The target is a helix-turn-helix protein from Pseudacidovorax.

Target sequence: MAQGKRISTDIGDDALHTIQTLGAAAKAARLAAGEGQAAAAARLGVHVQTIGRIESGEPGVSVGHMVGLLALYGIGVQPQPPQDR

Starting nanobody (VHH), numbered sequentially along its chain: QVQLVETGGGLVQPGGSLRLSCTASGFTFSDYTMNWVRQAPGKGLEWLSGIDGSGLLTSYADSVKGRFTISRDNAKNTLYLQMNSLQPDDTAVYFCARDDTPGPFGRGRNLAYWGQGTQVTVSS

Backbone model:
């Protein structure tokens, strides 16, 4: 159950997979940098629990916090080129 | 056997643009982070950019951020590098490379397979 604001969990499998992929990439990048969750939280200006929620891919996390965490480790989110049908 | 073939290099004036392509075969392209690296004359290898298997996540070296854009088309097994605002310092042989590091893209940490390279020359 989402805390604070209600977040729908029926956003579709593709959207959920995307959120989880972003979180997993952020976690892997943090670990590769040798940085703990508390340090990442301090750099991003959030509570440490927010890092855990981002990294697990909870659909209710802030997009700004997700993108911000990735950016701490030099990872951008890029629109993909249109795929020919 | 893994094969990577770069094309699209050439001679261009300062300020110009080029698009490099890298066609992959011999492996499941969409499973791997791909990278662009370059080697300028008389210099070592410089990592430029990486893109994850899905194409969603990218990273760039500071020297090219804002000028170069990495992309991929998994249906065509092709990696791209769009290079804008080219300068003489960008003159190099450009290689695509498969990153075998587990997890998100490595920045050249485990580049097991390379192409033959394509020459880019920026000169007036």
């Amino acid at each position: 159950m989402a805390q604070g604001k209600r977040i729908s969990t029926d956003i579709g499998d593709d959207a959920l997979h995307t959120i989880q992929t972003l979180g997993a990439a952020a976690k892997a990048a943090r670990l590769a940098a040798g940085e703990g969750q508390a340090a990442a939280a301090a750099r991003l200006g959030v509570h440490v629990q927010t890092i855990g929620r981002i990294e697990s891919g909870e659909p209710g996390v802030s997009v700004g916090h997700m993108v911000g965490l990735l950016a701490l480790y030099g990872i951008g989110v890029q629109p993909q080129p249109p795929q020919d049908r | 056997q893994v094969q990577l073939v770069e094309t699209g290099g050439g001679l261009v004036q300062p300020g110009g643009s080029l698009r490099l392509s890298c066609t992959a075969s011999g492996f499941t392209f969409s499973d791997y982070t791909m990278n662009w690296v370059r080697q300028a004359p008389g210099k070592g290898l410089e990592w430029l950019s990486g893109i994850d298997g899905s194409g969603l996540l990218t990273s760039y070296a500071d020297s090219v951020k804002g000028r170069f854009t990495i992309s991929r088309d998994n249906a065509k097994n092709t990696l791209y590098l769009q290079m804008n605002s080219l300068q003489p310092d960008d003159t190099a042989v450009y290689f695509c490379a498969r990153d075998d590091t587990p997890g998100p893209f490595g920045r050249g940490r485990n580049l097991a397979y390379w192409g033959q390279g394509t020459q880019v020359t920026v000169s007036s």

Every structure and outcome here comes from computation, and none from measurement.

Q: Our first design is S54K/L56I/G103D. In the binder's CDR2, the S54 backbone hydrogen-bonds to target Q80, while L56 rests against target L22 and V77 and pairs backbones with Q78. G103, in CDR3, has no steady contact. What is the verdict?

A: Detrimental, by prediction, so we keep the starting design. The variant cannot be placed confidently on the target, and we cannot yet tell which substitution is responsible.

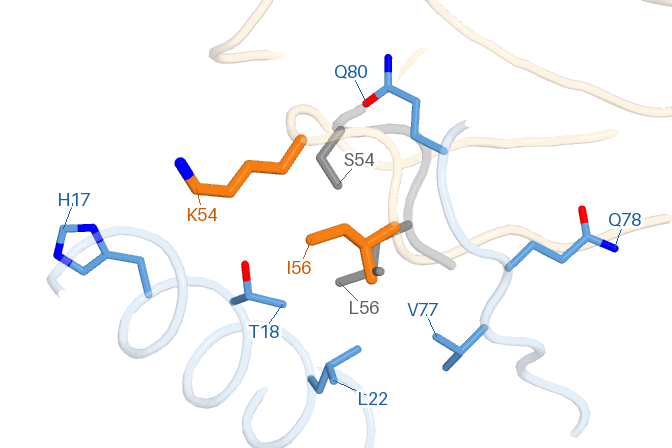
L56I and S54K near target L22, V77, Q78 and Q80, with old side chains gray, new ones orange and target residues blue. In every panel, a dashed line is a polar contact in that particular model; the description keeps to bonds found in a majority of the models.

Q: Take S54N/D99N/P104L. Binder S54 bonds to target Q80; in CDR3, D99 has no steady contact and P104 sits against target A25. Does the binder become less sticky?

A: Yes, it is predicted to be less sticky, and we drop it. No reliable pose emerges to show why.

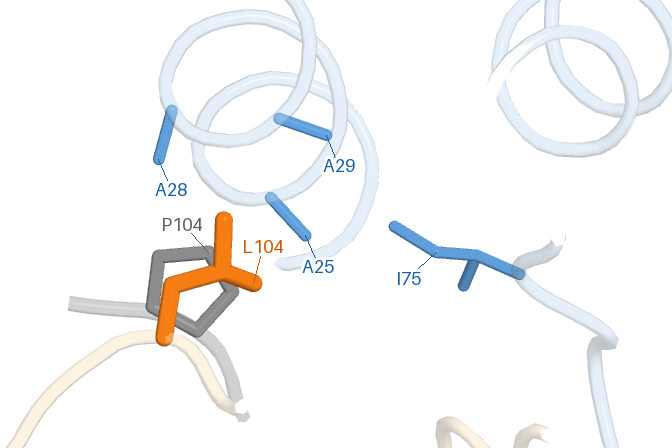
P104L with target A25, A28, A29 and I75.

Q: Binder G103 has no lasting partner on the target. Is binding lower or higher after G103D alone?

A: Predicted binding is lower, so glycine stays. The pose is uncertain, but in this setting the loop may need glycine's flexibility or have no good place for a charge.

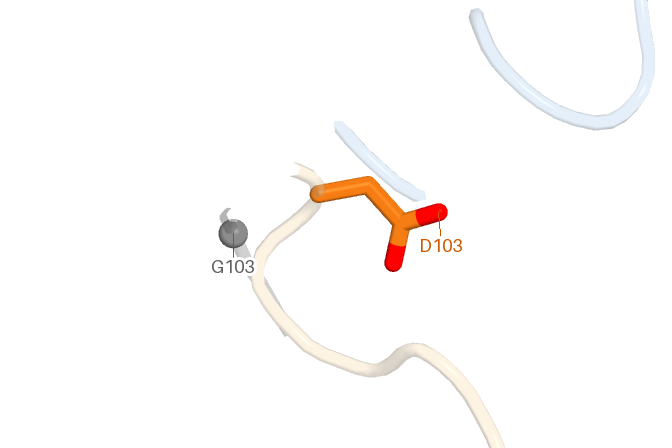
G103D, with no target residue close enough to draw.

Q: L56V/T58W/P104V changes the binder's leucine against target L22 and V77, its proline against A25, and CDR2's T58, which pairs backbones with target G76 and leans on Q78. Is this worse than the running best?

A: Yes, it is computed to be worse, and we set it aside. No dependable pose appears. Tryptophan may be too bulky beside the paired backbones, though either valine could also be at fault.

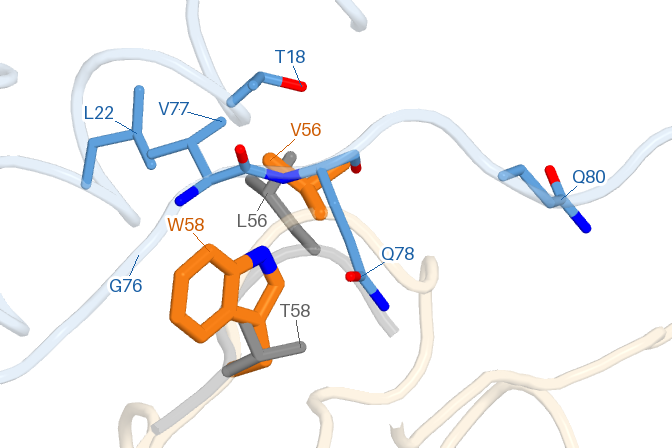
T58W and L56V with target L22, G76, V77 and Q78.

Q: Recall that binder S54 bonds to target Q80 through its backbone. What is your verdict on S54K by itself?

A: Neutral in the prediction, so the running best stands. The lysine only grazes target H17 and T18, apparently adding little. It also seems unlikely to explain our first design's loss on its own.

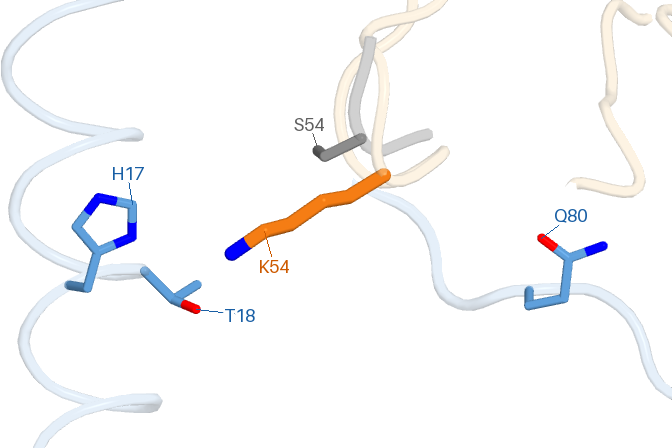
S54K with target H17, T18 and Q80.

Q: S54T/G55N/F105V changes that serine, the neighboring G55, which brushes target Q78 and Q80, and CDR3's F105, which lies against target I75. Does the binder lose stickiness?

A: Yes, it is expected to, and we keep none of these. Without a trustworthy pose, we can only guess that valine falls short of target I75 or that CDR2 misses its flexible glycine.

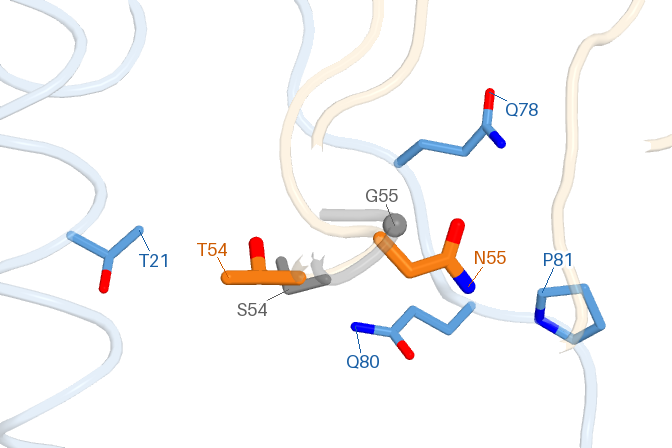
S54T and G55N laid onto the earlier pose, with target T21, Q78, Q80 and P81.

Q: In CDR3, F105 touches target I75, R107 hydrogen-bonds to the backbone of target Y73, and R109 skims target A32. Is binding lower or higher after F105M/R107L/R109F?

A: Lower, as modelled, with no convincing pose, so the starting design remains. Leucine's side chain cannot donate a hydrogen bond as arginine's can, which may be part of the cost.

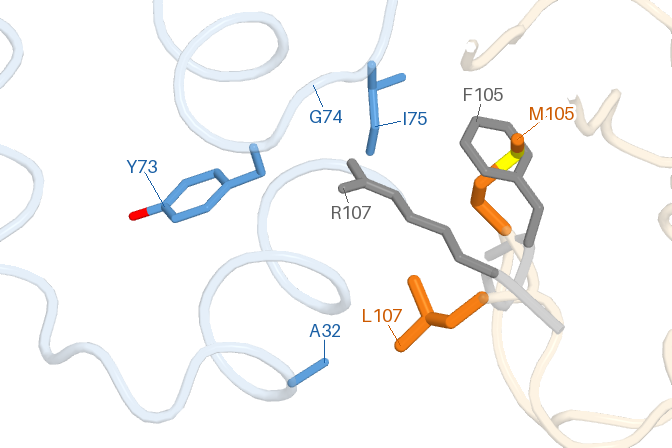
R107L and F105M laid onto the earlier pose, with target A32, Y73, G74 and I75.

Q: Now consider L56Q/T58N/R107F. Binder L56 contacts target L22, V77 and Q78, T58 contacts G76 and Q78, and R107 bonds to Y73. Is this variant worse at binding?

A: Yes, it is predicted to be worse and is discarded. Its placement is unresolved. Plausibly, polar amides fit poorly where CDR2 packed, or the loss of arginine's hydrogen-bond donors hurts.

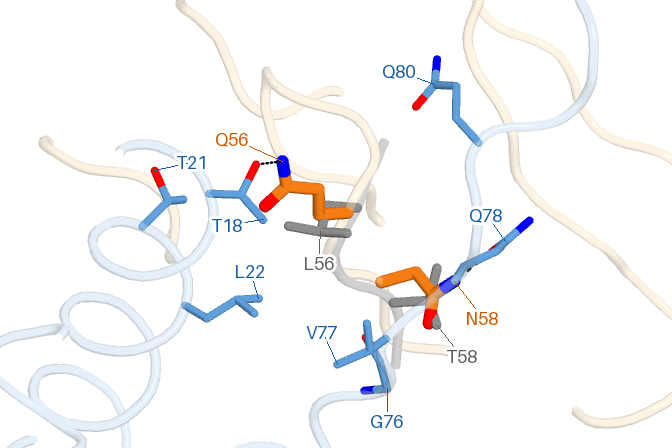
L56Q and T58N with target L22, G76, V77 and Q78.

Q: D52S/S54K/T58L stays within CDR2. Binder D52 has no steady contact, S54 bonds to target Q80, and T58 lies along target G76 and Q78. The verdict?

A: Beneficial, by prediction, and this becomes the running best. Binder L58 keeps the backbone pairing and packs against both target G76 and Q78, while the G55 backbone gains a bond to Q78. S52 makes no steady contact and K54 just brushes target Q80. Leucine's larger nonpolar surface is a likely contributor, though this design does not isolate it.

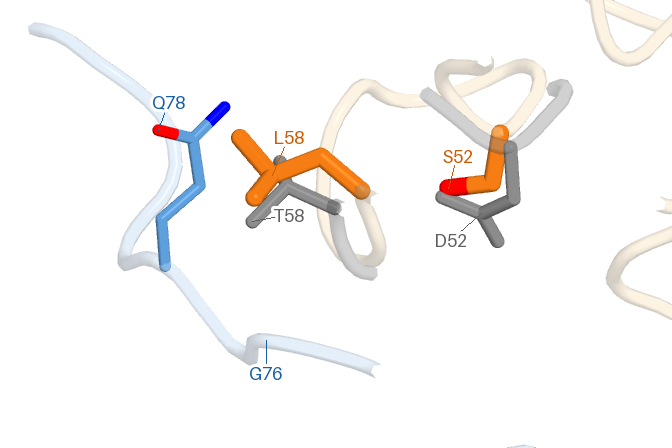
T58L and D52S with target G76 and Q78.

Q: T101, in CDR3, has no regular contact with the target. Does T101K make the binder less sticky?

A: No, it is predicted to be stickier, and we carry K101 forward. The contacts do not explain this. The lysine finds no steady partner, binder P104 leaves target A25, and binder R107 loses its contacts with target Y73 and I75.

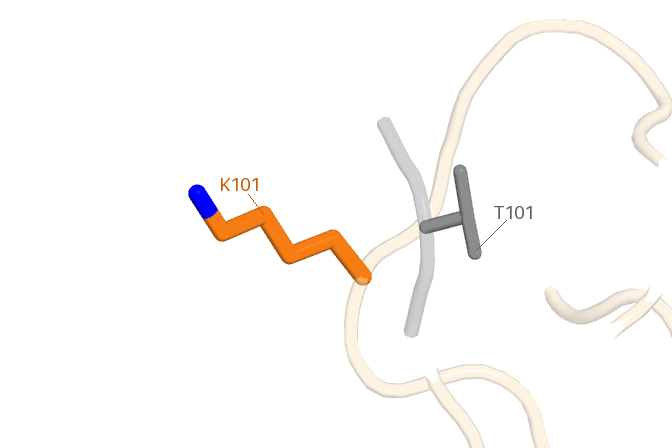
T101K, with the old binder laid onto the new pose and no target residue close enough to draw.

Q: The backbones of binder K54 and G55 now both bond to target Q80, and P104 rests on target A24. Is binding lower or higher after K54N/G55Y/P104I?

A: Computed binding is lower, so the running best holds. Binder Y55 packs against target P81 and bonds through its backbone to Q78, but N54 and I104 have no steady contacts. The tyrosine's gains may not cover those losses.

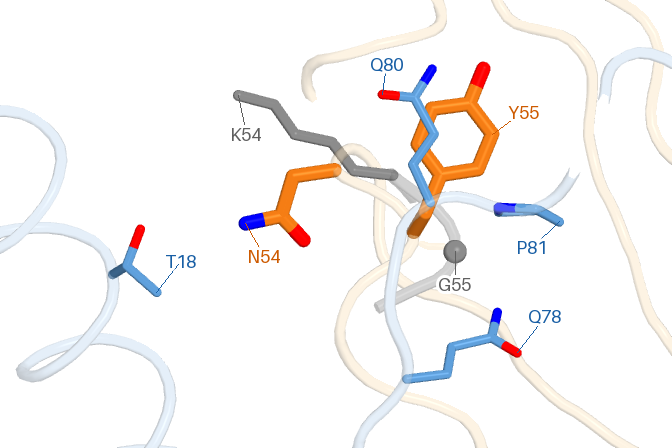
G55Y and K54N with target T18, Q78, Q80 and P81.

Q: G103D returns on our updated binder, where G103 still has no steady target contact. Is it worse than the running best?

A: Yes, it is again predicted to be worse, and glycine stays. The aspartate finds no partner, so it may constrain the loop while offering nothing in return.

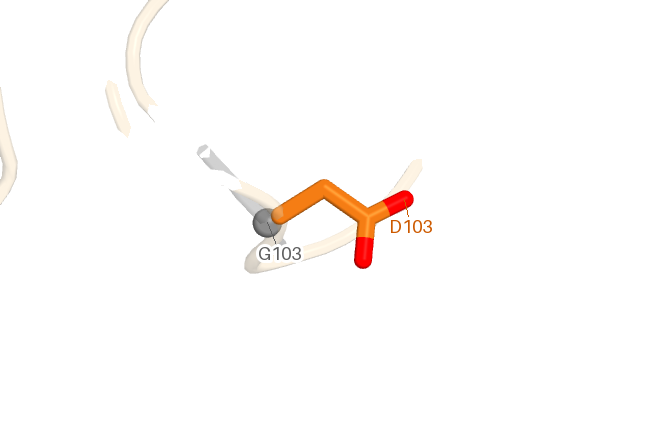
G103D, with no target residue within drawing distance.

Q: S59, in CDR2, hydrogen-bonds to the backbone of target G74. What verdict would you give S59V?

A: Strongly detrimental in the prediction, with no reliable pose, so we keep serine. Valine has no hydroxyl to make that bond, and its branched side chain probably crowds the target backbone.

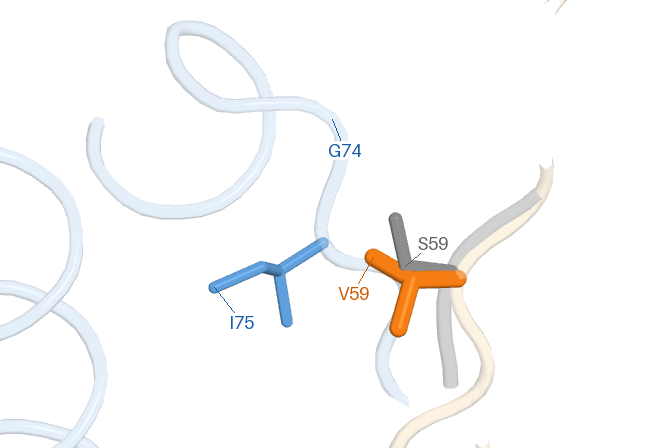
S59V laid onto the earlier pose, with target G74 and I75.

Q: Binder L56 touches target L22 and V77 and pairs with Q78, G103 has no partner, and P104 touches target A24. With L56I/G103D/P104T, does the binder become less sticky?

A: No, it is modelled as stickier, and all three substitutions go forward. Binder I56 keeps the backbone pairing with target Q78 and now packs against Q80. D103 hydrogen-bonds to and rests against target H17, while T104 has no steady contact.

Notice that the aspartate, which hurt alone, now has a histidine to engage its carboxylate. Perhaps removing the rigid proline next door lets it reach, but we cannot separate the three effects.

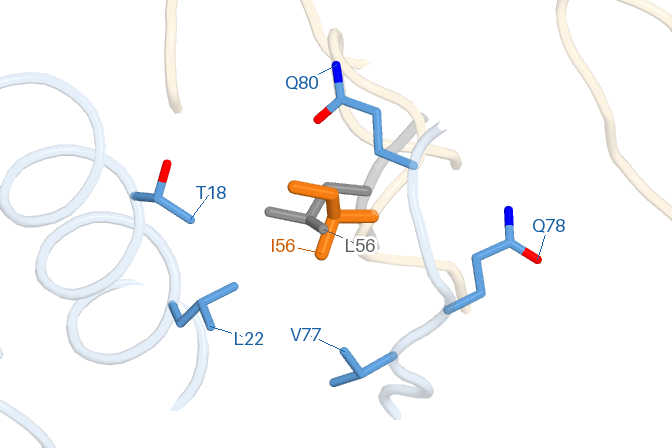
L56I with target L22, V77, Q78 and Q80.

Q: D99E/G106L/N110G changes three CDR3 residues that lack steady target contacts. Is binding lower or higher?

A: Higher, by prediction, giving a new running best. Binder L106 lightly touches target A28, E99 and G110 have no steady partners, and R107 regains its bond to the target Y73 backbone. The benefit may come from how the loop settles, and no single substitution can claim it.

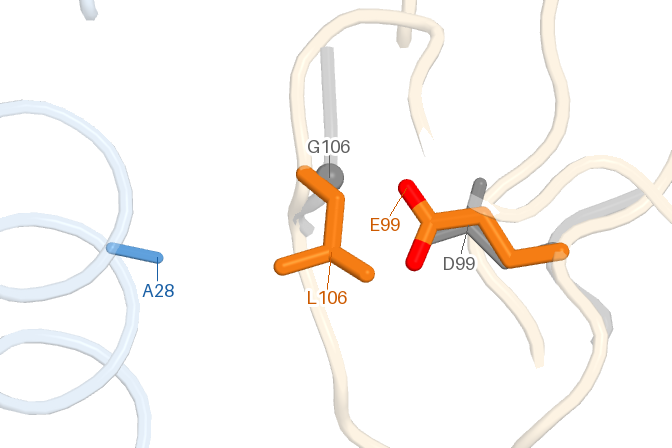
G106L and D99E with target A28.

Q: Binder L58 pairs backbones with target G76 and packs against G76 and Q78. L58T restores the original threonine. Is it worse than the running best?

A: Yes, predicted binding is far worse, so leucine stays. Threonine keeps the backbone bond, but the packing disappears and the pose shifts. Here position 58 is isolated, and the result suggests that leucine's longer, nonpolar side chain holds CDR2 in place.

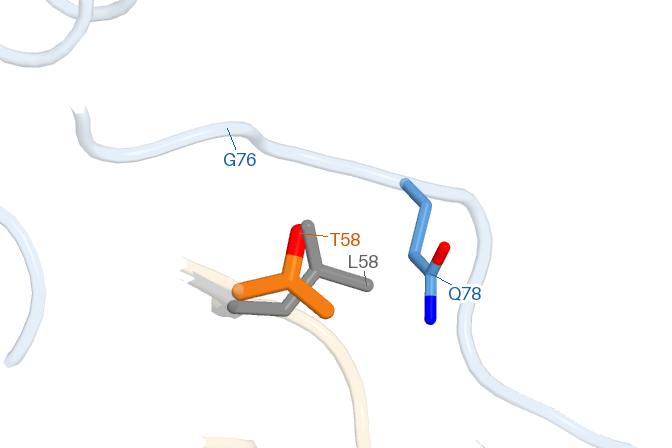
L58T with target G76 and Q78.

Q: Binder K54 and I56 both lean on target Q80, I56 pairs with Q78, and L58 covers G76 and Q78. What is the verdict on K54R/I56N/L58I?

A: Severely detrimental, as computed, and we keep none of it. No pose is dependable. Asparagine may give up nonpolar packing, and isoleucine, branched near the backbone like threonine, may fit position 58 poorly.

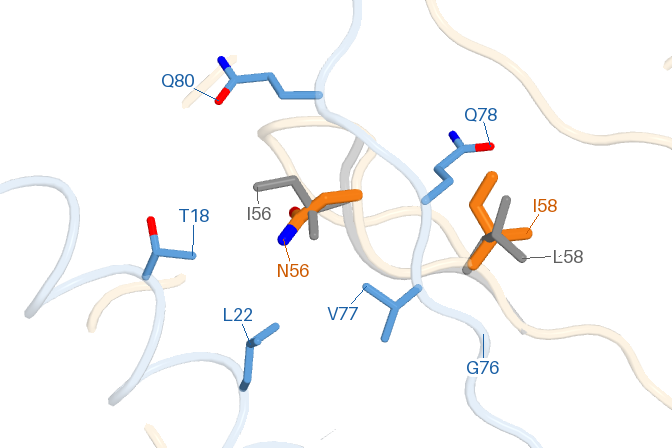
I56N and L58I laid onto the earlier pose, with target G76, V77, Q78 and Q80.

Q: L58S/S59Y/D103Q replaces the binder's leucine over target G76 and Q78, its serine bonded to G74, and its aspartate bonded to H17. Is the binder less sticky?

A: Yes, it is predicted to be much less sticky, and the running best is unchanged. The variant cannot be placed with confidence. Losing L58 and losing S59 were each very costly alone, so both are likely causes; the share of D103Q is unknown.

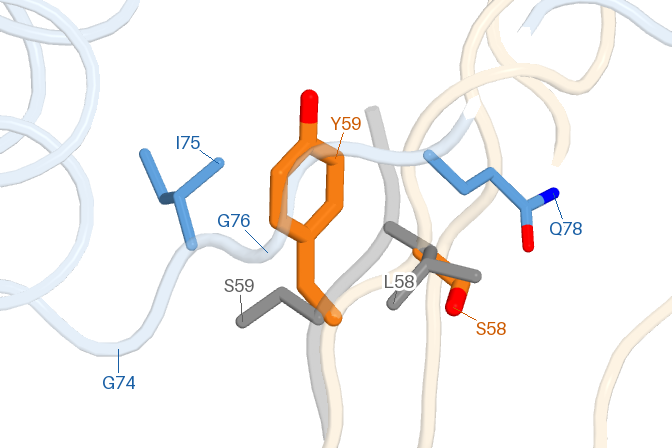
L58S and S59Y laid onto the earlier pose, with target G74, I75, G76 and Q78.

The best design overall carries D52S/S54K/L56I/T58L/D99E/T101K/G103D/P104T/G106L/N110G. It is predicted to bind far better than the start, with a confidently modelled interface.

Final sequence: QVQLVETGGGLVQPGGSLRLSCTASGFTFSDYTMNWVRQAPGKGLEWLSGISGKGILLSYADSVKGRFTISRDNAKNTLYLQMNSLQPDDTAVYFCAREDKPDTFLRGRGLAYWGQGTQVTVSS

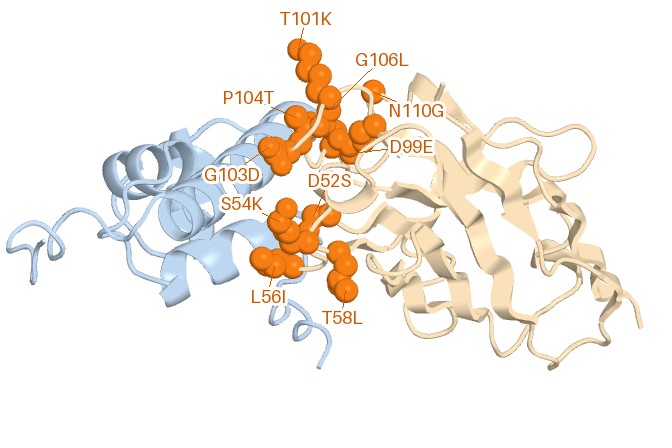
The whole final complex, with the target pale blue, the binder pale orange and side chains that differ from the start as orange spheres.

So what does this target want? The predictions favor a CDR2 that runs along the target loop from G74 to Q80, with binder positions 56 and 58 pairing backbones with target Q78 and G76. The clearest side-chain preferences are leucine at 58, for packing, and serine at 59, for its bond to target G74. The best design also has aliphatic residues at 56 and 57, the latter against target L22 and I75, while position 54 accepts serine or lysine.

In CDR3, the favored design puts aromatic F105 against target A25 and I75, R107 against I75 and the Y73 backbone, and R109 against A32, although none of these is tested alone. Aspartate at 103 is favored only in a setting where it reaches target H17, and lysine at 101 helps without a steady contact.

The predictions argue most directly against threonine at 58, valine at 59 and an unpartnered aspartate at 103. More tentatively, since the evidence comes from combined substitutions, they discourage polar amides at 56 and replacing G55, F105 or R107.